# Varying a nanobody against a BolA family regulator

The target is a BolA family transcriptional regulator.

Target sequence: MTYAERMRHKLTEGLAPARLEIEDDSNRHHGHAGSHPSGETHFTVRVVSEKFRGLGRVARQRLVYGLLKDELTERVHALALETKAPGE

Starting nanobody, numbered sequentially along the chain: QLQLVESGGGLVQAGGSMRLSCAASRNIANYYVGWHRQAPGKQRELVAKILVGLLLYADSVKGRFTISRDNTKNTVYLQMNSLKVEDTAVYYCAAYSTDTESEYWGQGTQVTVSS

Structure prediction before any mutation:
Amino acid sequence: MTYAERMRHKLTEGLAPARLEIEDDSNRHHGHAGSHPSGETHFTVRVVSEKFRGLGRVARQRLVYGLLKDELTERVHALALETKAPGE
Amino acid sequence: QLQLVESGGGLVQAGGSMRLSCAASRNIANYYVGWHRQAPGKQRELVAKILVGLLLYADSVKGRFTISRDNTKNTVYLQMNSLKVEDTAVYYCAAYSTDTESEYWGQGTQVTVSS
Repeated sequence: MTYAERMRHKLTEGLAPARLEIEDDSNRHHGHAGSHPSGETHFTVRVVSEKFRGLGRVARQRLVYGLLKDELTERVHALALETKAPGE
Repeated sequence: QLQLVESGGGLVQAGGSMRLSCAASRNIANYYVGWHRQAPGKQRELVAKILVGLLLYADSVKGRFTISRDNTKNTVYLQMNSLKVEDTAVYYCAAYSTDTESEYWGQGTQVTVSS
């Protein structure tokens, strides 16, 4: 199971998102000190979830990072986030 | 643009303590910041990372190392206690901005733990 697939699974279960986009950005950072030969080190995640309703930006980021802490420790060096409630 | 300078490395006996500092050339309050290390012949690995409201540690350092930052000094710290020979590595400070998708690394500081 790829890290992208792991993250999709965890975010789907944890946030029940209305929309979930996961983009592997590792090619833009290939050869960087934080890169890995197998890629999957830099991602952009765009997620729409009702669970974000009423939460500020920091609280939303905490929810996402908490769900993905294994991936962020093991391989994912950097994670750019866009977090919205439906209708935002 | 952003410069990161590590300091505080050197030689230390096993069981000892050491504090690394990473001075940033400008405000990094909104950056993901962390420490990585690379031992000879190994790939660079995460040691500790500060995300928004969350601290992550590699399993090998949990309970022994503490990451912190002082945003008024634009500085990130790594307190390393109960050091082991296997902690010997070059330690790198890193910062990542999600807003500009920019990643910055220091030049590294050597930590050598002798038995």

Each effect described here rests on how a computer model judges the interface it predicts, so structures and outcomes alike are computed, not measured.

## 1. Mutant N30D

What happens if the binder's CDR1 takes on a negative charge? N30D swaps an amide for a similarly sized carboxylate. The starting nanobody has no reliable placement on the target, so N30 has no assignable partners.

Prediction: The mutant runs about level with the start, which remains the incumbent, the best design so far. Its placement is also uncertain, leaving no contacts to interpret.

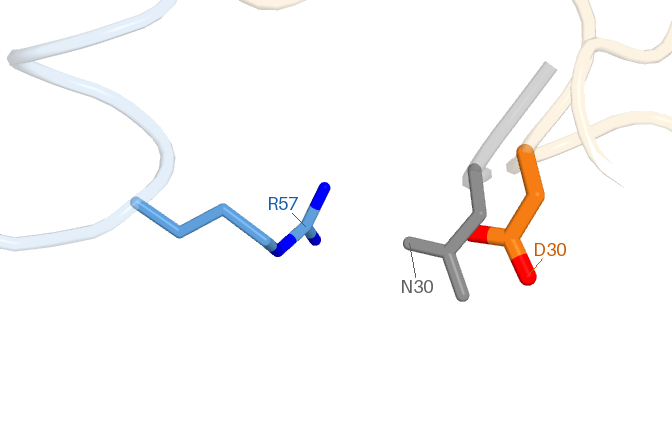
N30D with target R57, showing the old side chain in gray, the new one in orange and the target in blue. Each close-up shows one of several predicted models, with close polar atoms joined by dashes; only those that persist from model to model count as bonds in the text.

## 2. Mutant L51I/E103G

What if L51I moves a side-chain branch closer to the backbone in CDR2 while E103G removes an acid from CDR3? Neither original residue has trustworthy contacts.

Prediction: The pair comes out behind. The complex stays unresolved, and the loss cannot be assigned to either change.

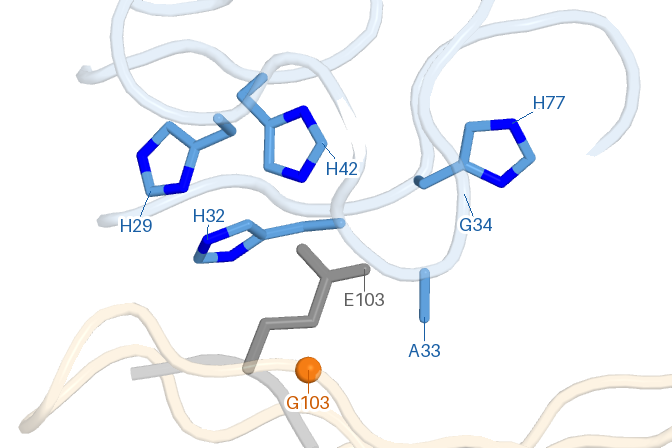
E103G with target H29, H32, H42 and H77.

## 3. Mutant K49I

How does a hydrophobic side chain compare with a charged one in CDR2? K49I replaces a flexible lysine, whose partners are undefined in the incumbent, with a shorter, branched isoleucine.

Prediction: This is a loss, with no dependable placement. The lysine's amine or its reach may be useful, though no contacts here show how.

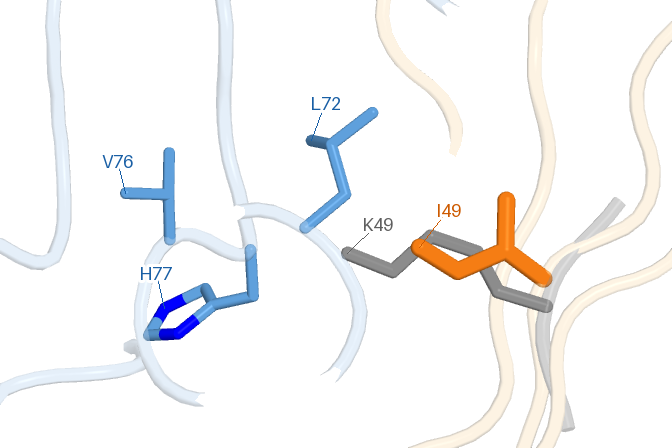
K49I with target L72, V76 and H77.

## 4. Mutant L54N

What about the opposite kind of swap in the same loop? L54N exchanges a leucine with no assignable contacts for a polar amide.

Prediction: The mutant falls behind the incumbent. Nonpolar surface may matter here, a tentative inference because the binder's position remains unclear.

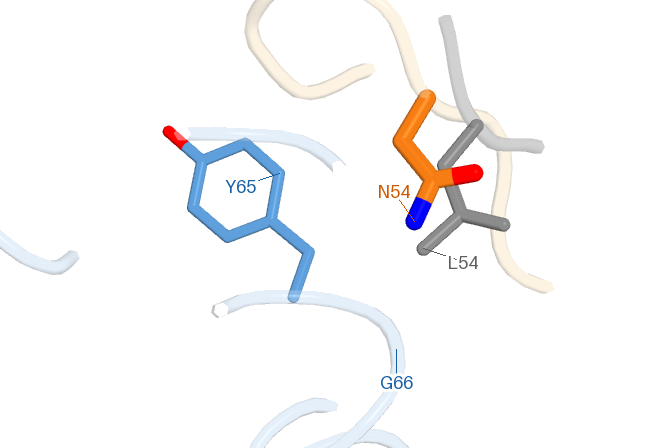
L54N with target Y65 and G66.

## 5. Mutant E103Q

What does the charge on binder E103 contribute? Its partners are undefined so far, and E103Q neutralizes it while nearly preserving its shape.

Prediction: Glutamine comes out behind, again without a credible complex. Since little else differs, the carboxylate itself probably matters.

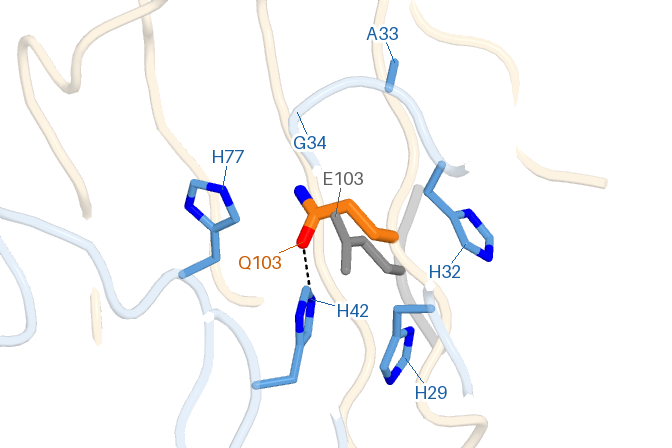
E103Q with target H29, H32, H42 and H77.

## 6. Mutant E103N

Would a shorter amide behave differently? E103N removes both the charge and a methylene group from the same unplaced CDR3 glutamate.

Prediction: Asparagine also brings a loss, and the start remains the incumbent. No contacts can be read, but both amides fit a preference for the acid.

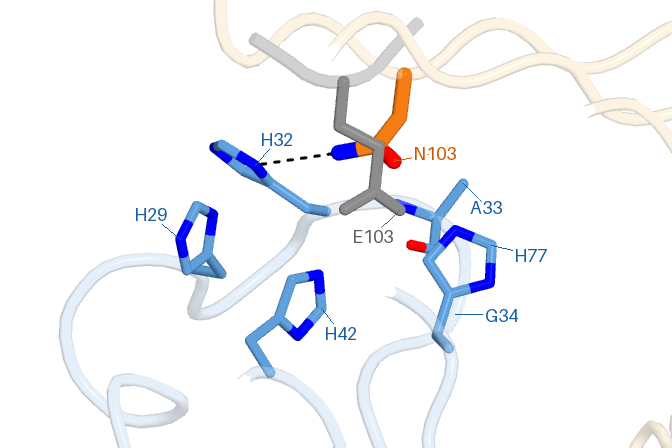
E103N with target A33, G34, H42 and H77.

## 7. Mutant G53D

What follows from giving a CDR2 glycine a side chain? G53D adds a short acid and limits backbone freedom at a position with no established contacts.

Prediction: The mutant comes out ahead and becomes the incumbent. The nanobody now has a credible placement, with its D53 resting against target R62 and forming a salt bridge to it. Pairing with this helical arginine probably helps anchor the loop, and reduced flexibility may contribute.

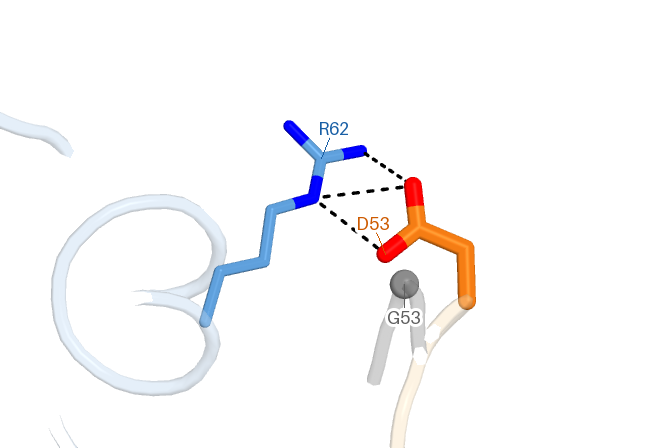
G53D with target R62.

## 8. Mutant D53T/L54M

How do threonine and methionine serve in this stretch of CDR2? D53T replaces the acid paired with target R62, and L54M puts a more flexible chain in place of the leucine lying against target Y65.

Prediction: The result is a loss, and the placement becomes uncertain again. Threonine cannot form the salt bridge, which is a plausible cause, but methionine's share is not isolated.

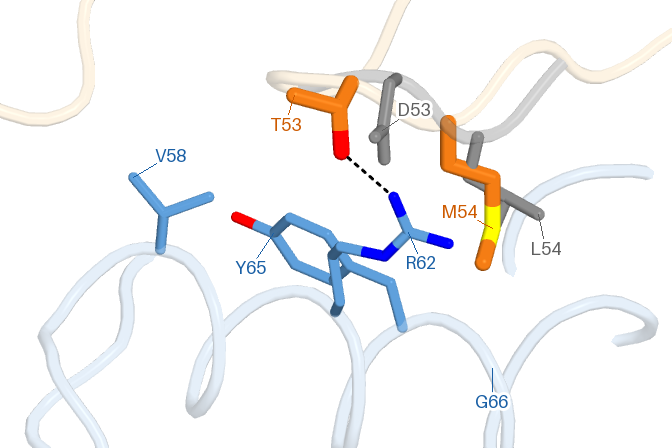
D53T/L54M with target V58, R62, Y65 and G66.

## 9. Mutant D99E

Does the length of an acid matter in CDR3? Binder D99 forms a salt bridge with target R57, and D99E extends it by a methylene group.

Prediction: The two designs roughly tie, so the incumbent keeps D99. Binder E99 finds no consistent partner, while binder D53 and L56 lose their packing against target R62 and K69, respectively. These losses do not explain a tie, though they suggest the bridge to R57 is dispensable.

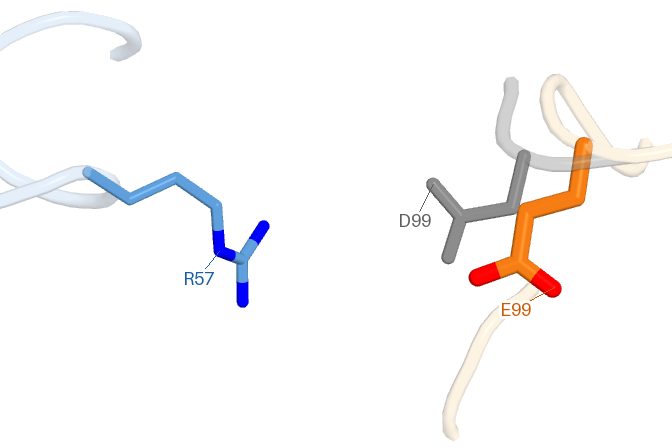
D99E with target R57.

## 10. Mutant L51T

What does a smaller, more polar residue do at binder position 51? L51T replaces a CDR2 leucine that nestles against Y65 and L72, both in helical parts of the target.

Prediction: The mutant lands far behind and cannot be placed reliably. Threonine probably covers this hydrophobic patch poorly and brings a hydroxyl that is costly to bury.

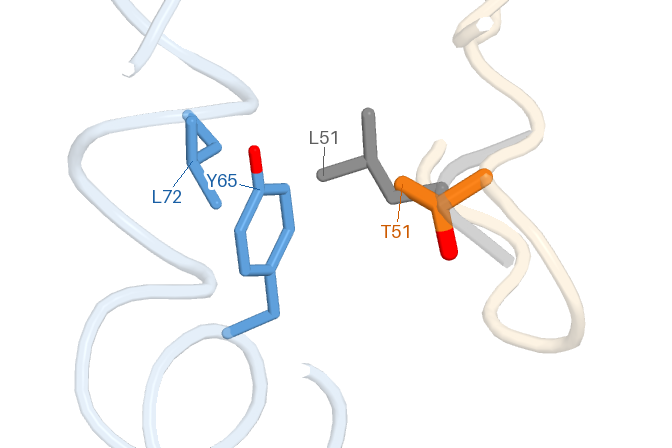
L51T with target Y65 and L72.

## 11. Mutant D53E/L54N

What if CDR2 carries a longer acid beside an amide? D53E lengthens the residue bridging to target R62, and L54N replaces the leucine touching target Y65.

Prediction: A large loss follows, with no trustworthy complex. L54N was unfavorable alone in the starting design, so it may contribute here. Glutamate could also misalign the salt bridge, but its effect is not separated.

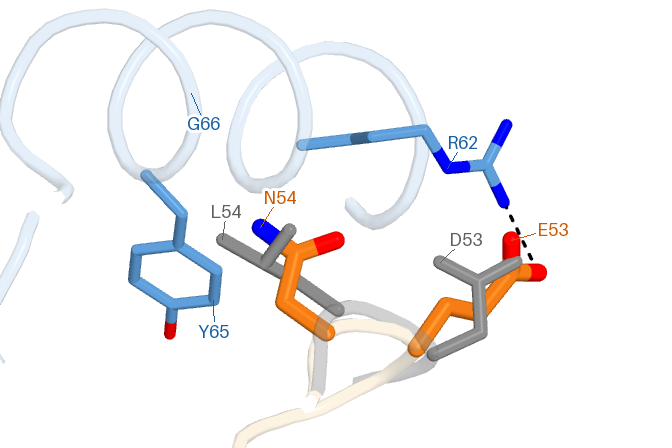
D53E/L54N with target R62, Y65 and G66.

## 12. Mutant D53E/L56F

How does that longer acid fare alongside an aromatic ring? D53E again alters the partner of target R62, while L56F enlarges a CDR2 leucine that leans on target K69 and L72.

Prediction: This pair also finishes far behind, its placement unresolved. D53E is common to both large losses but never appears alone, and crowding by phenylalanine is another possible cause.

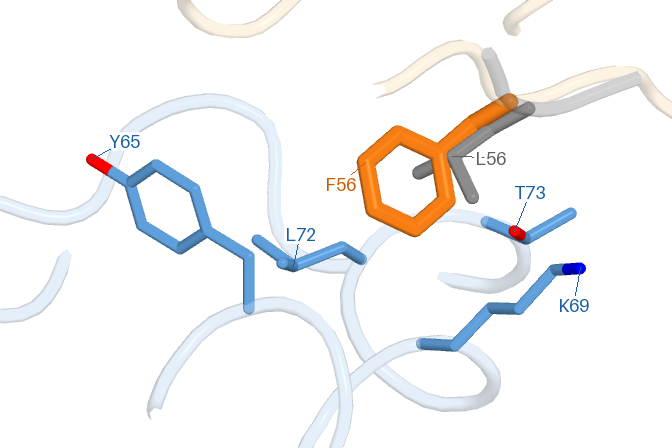
L56F with target Y65, K69, L72 and T73.

## 13. Mutant E101K

What happens when a CDR3 charge is reversed? Binder E101 forms a salt bridge with target R28, and E101K substitutes a long, positive side chain.

Prediction: The change is a gain, and the incumbent now carries G53D/E101K. Binder K101 hydrogen-bonds to target T44 and lies against T44 and A80 on the target's strands. It also sits near the like charges of target R28 and R46, so the new fit apparently outweighs both that repulsion and the lost bridge.

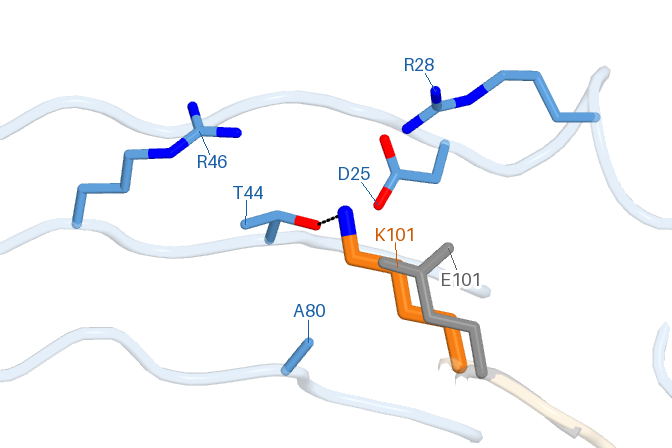
E101K with target D25, R28, T44, R46 and A80.

## 14. Mutant L51D/Y96R

How does the interface respond to new charges elsewhere? L51D puts an acid where the binder meets target Y65 and L72, and Y96R puts a base in place of the CDR3 ring resting on target A78.

Prediction: The mutant comes out far behind, with no settled position. Burying charges against nonpolar surface is the likely problem. That agrees with L51T, although either change here could be responsible.

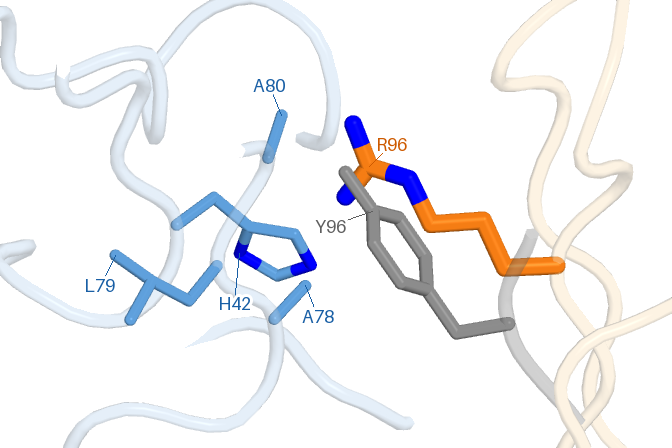
Y96R with target H42, A78, L79 and A80.

## 15. Mutant L56W

What does a bigger hydrophobic residue offer on its own? L56W places tryptophan where the binder's leucine contacts target K69 and L72.

Prediction: The loss is large, and the binder is no longer placed with confidence. Space may be too tight for a rigid ring, a reading that also fits the mutant containing L56F.

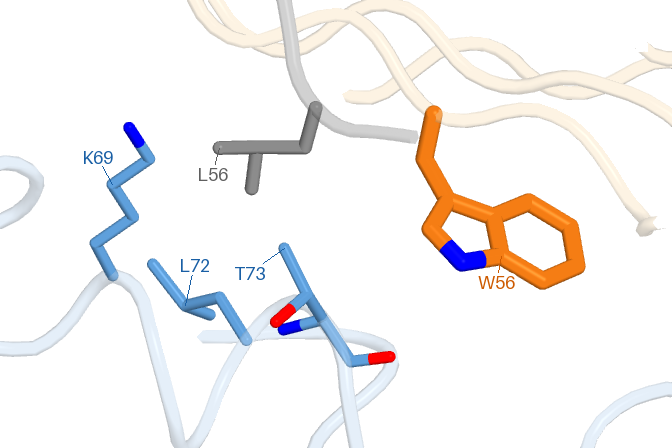
L56W with target K69, L72 and T73.

## 16. Mutant E103L

How does a nonpolar side chain suit binder position 103? In the incumbent, E103 hydrogen-bonds to H42 on a target strand, and E103L swaps it for leucine.

Prediction: Leucine falls far behind and leaves the complex uncertain. Its side chain cannot form that hydrogen bond. Together with the earlier amide losses, this suggests that the histidine's surroundings favor a carboxylate.

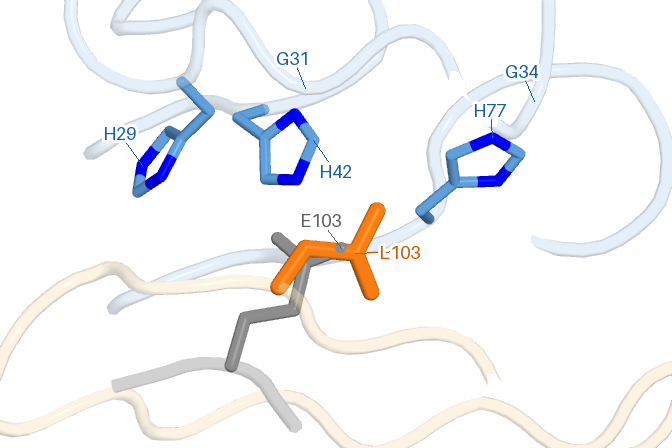
E103L with target H29, G31, G34, H42 and H77.

## 17. Mutant Y32N/T98P

What comes of shrinking a CDR1 residue while stiffening CDR3? Y32N replaces a tyrosine that hydrogen-bonds to target Q61 and Y65 and rests against Y65. T98P replaces a threonine touching target A80.

Prediction: The gain is large, and both changes join the incumbent. Binder N32 keeps the contacts with target Y65 but not Q61, and binder P98 makes a main-chain hydrogen bond with the backbone of target L81. Binder Y96 adds packing against target L79 and a hydrogen bond to the backbone of target A80, while binder V52 shifts from target Q61 to V58.

Proline may hold CDR3 in a shape that pairs with the target strand, and the smaller asparagine may let the loops settle. Neither change is tested alone, so the credit stays with the pair.

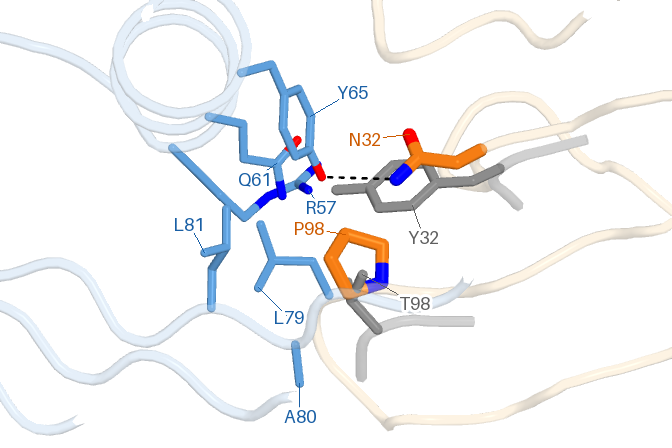
Y32N/T98P with target Q61, Y65, L79, A80 and L81.

## 18. Mutant L51P/A94L

What does proline do in CDR2, together with more bulk in CDR3? L51P replaces the leucine spanning target Y65 and L72, and A94L enlarges an alanine that only grazes target H77.

Prediction: The mutant comes out behind, and the incumbent stands. Binder L94 now rests against target H77, but binder P51 keeps only target Y65 and loses L72. Binder V52 moves from target V58 to Q61 and R62. Poorer coverage of the hydrophobic patch or a distorted CDR2 may be responsible, though the changes are not separated.

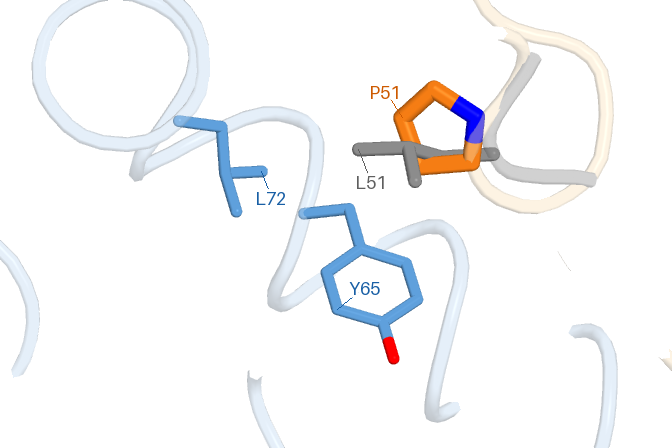
L51P with target Y65 and L72.

## What this target wants from a binder

The best design overall is Y32N/G53D/T98P/E101K, which comes out far ahead of the start in the prediction and has a confidently modelled interface.

Final sequence: QLQLVESGGGLVQAGGSMRLSCAASRNIANYNVGWHRQAPGKQRELVAKILVDLLLYADSVKGRFTISRDNTKNTVYLQMNSLKVEDTAVYYCAAYSPDTKSEYWGQGTQVTVSS

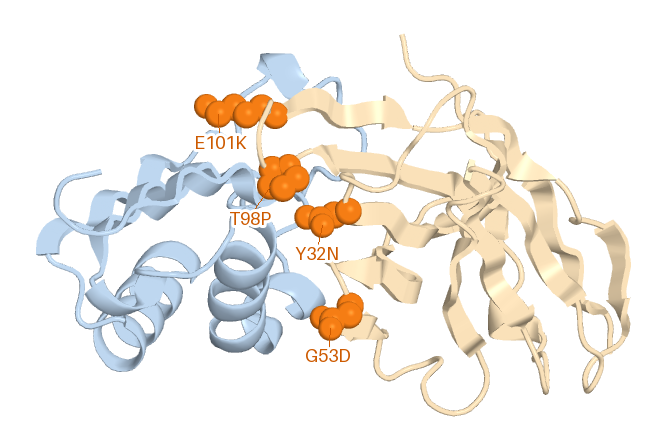
The whole final complex, with the target pale blue, the binder pale orange and the side chains that differ from the start as orange spheres.

Against the target's helices, the predictions favor leucine-sized hydrophobic residues beside a short acid. Binder L51, L54 and L56 cover the patch formed by target Y65 and L72, and binder D53 pairs with target R62. Binder N32 and V52 also meet target Y65, while binder K49 offers its amine to the backbone of target L72 and V76.

Along the target's strands, they favor backbone pairing and well-placed polar groups. Binder P98, introduced together with N32, bonds to the backbone of target L81, and the ring of binder Y96 lies over target A78 and L79. Binder K101 reaches target T44 and A80 and, in the final model, forms a salt bridge with target D25. The carboxylate of binder E103 hydrogen-bonds to target H42 and H77. Binder position 99, by contrast, accepts either acid about equally.

The predictions argue against polar replacements for binder L51 or L54, aromatic bulk at position 56, and giving up K49, D53 or E103, although the evidence against replacing D53 comes from its gain over glycine and from paired changes. They also caution against preserving every salt bridge on principle, since those to target R28 and R57 can each be given up without a predicted loss.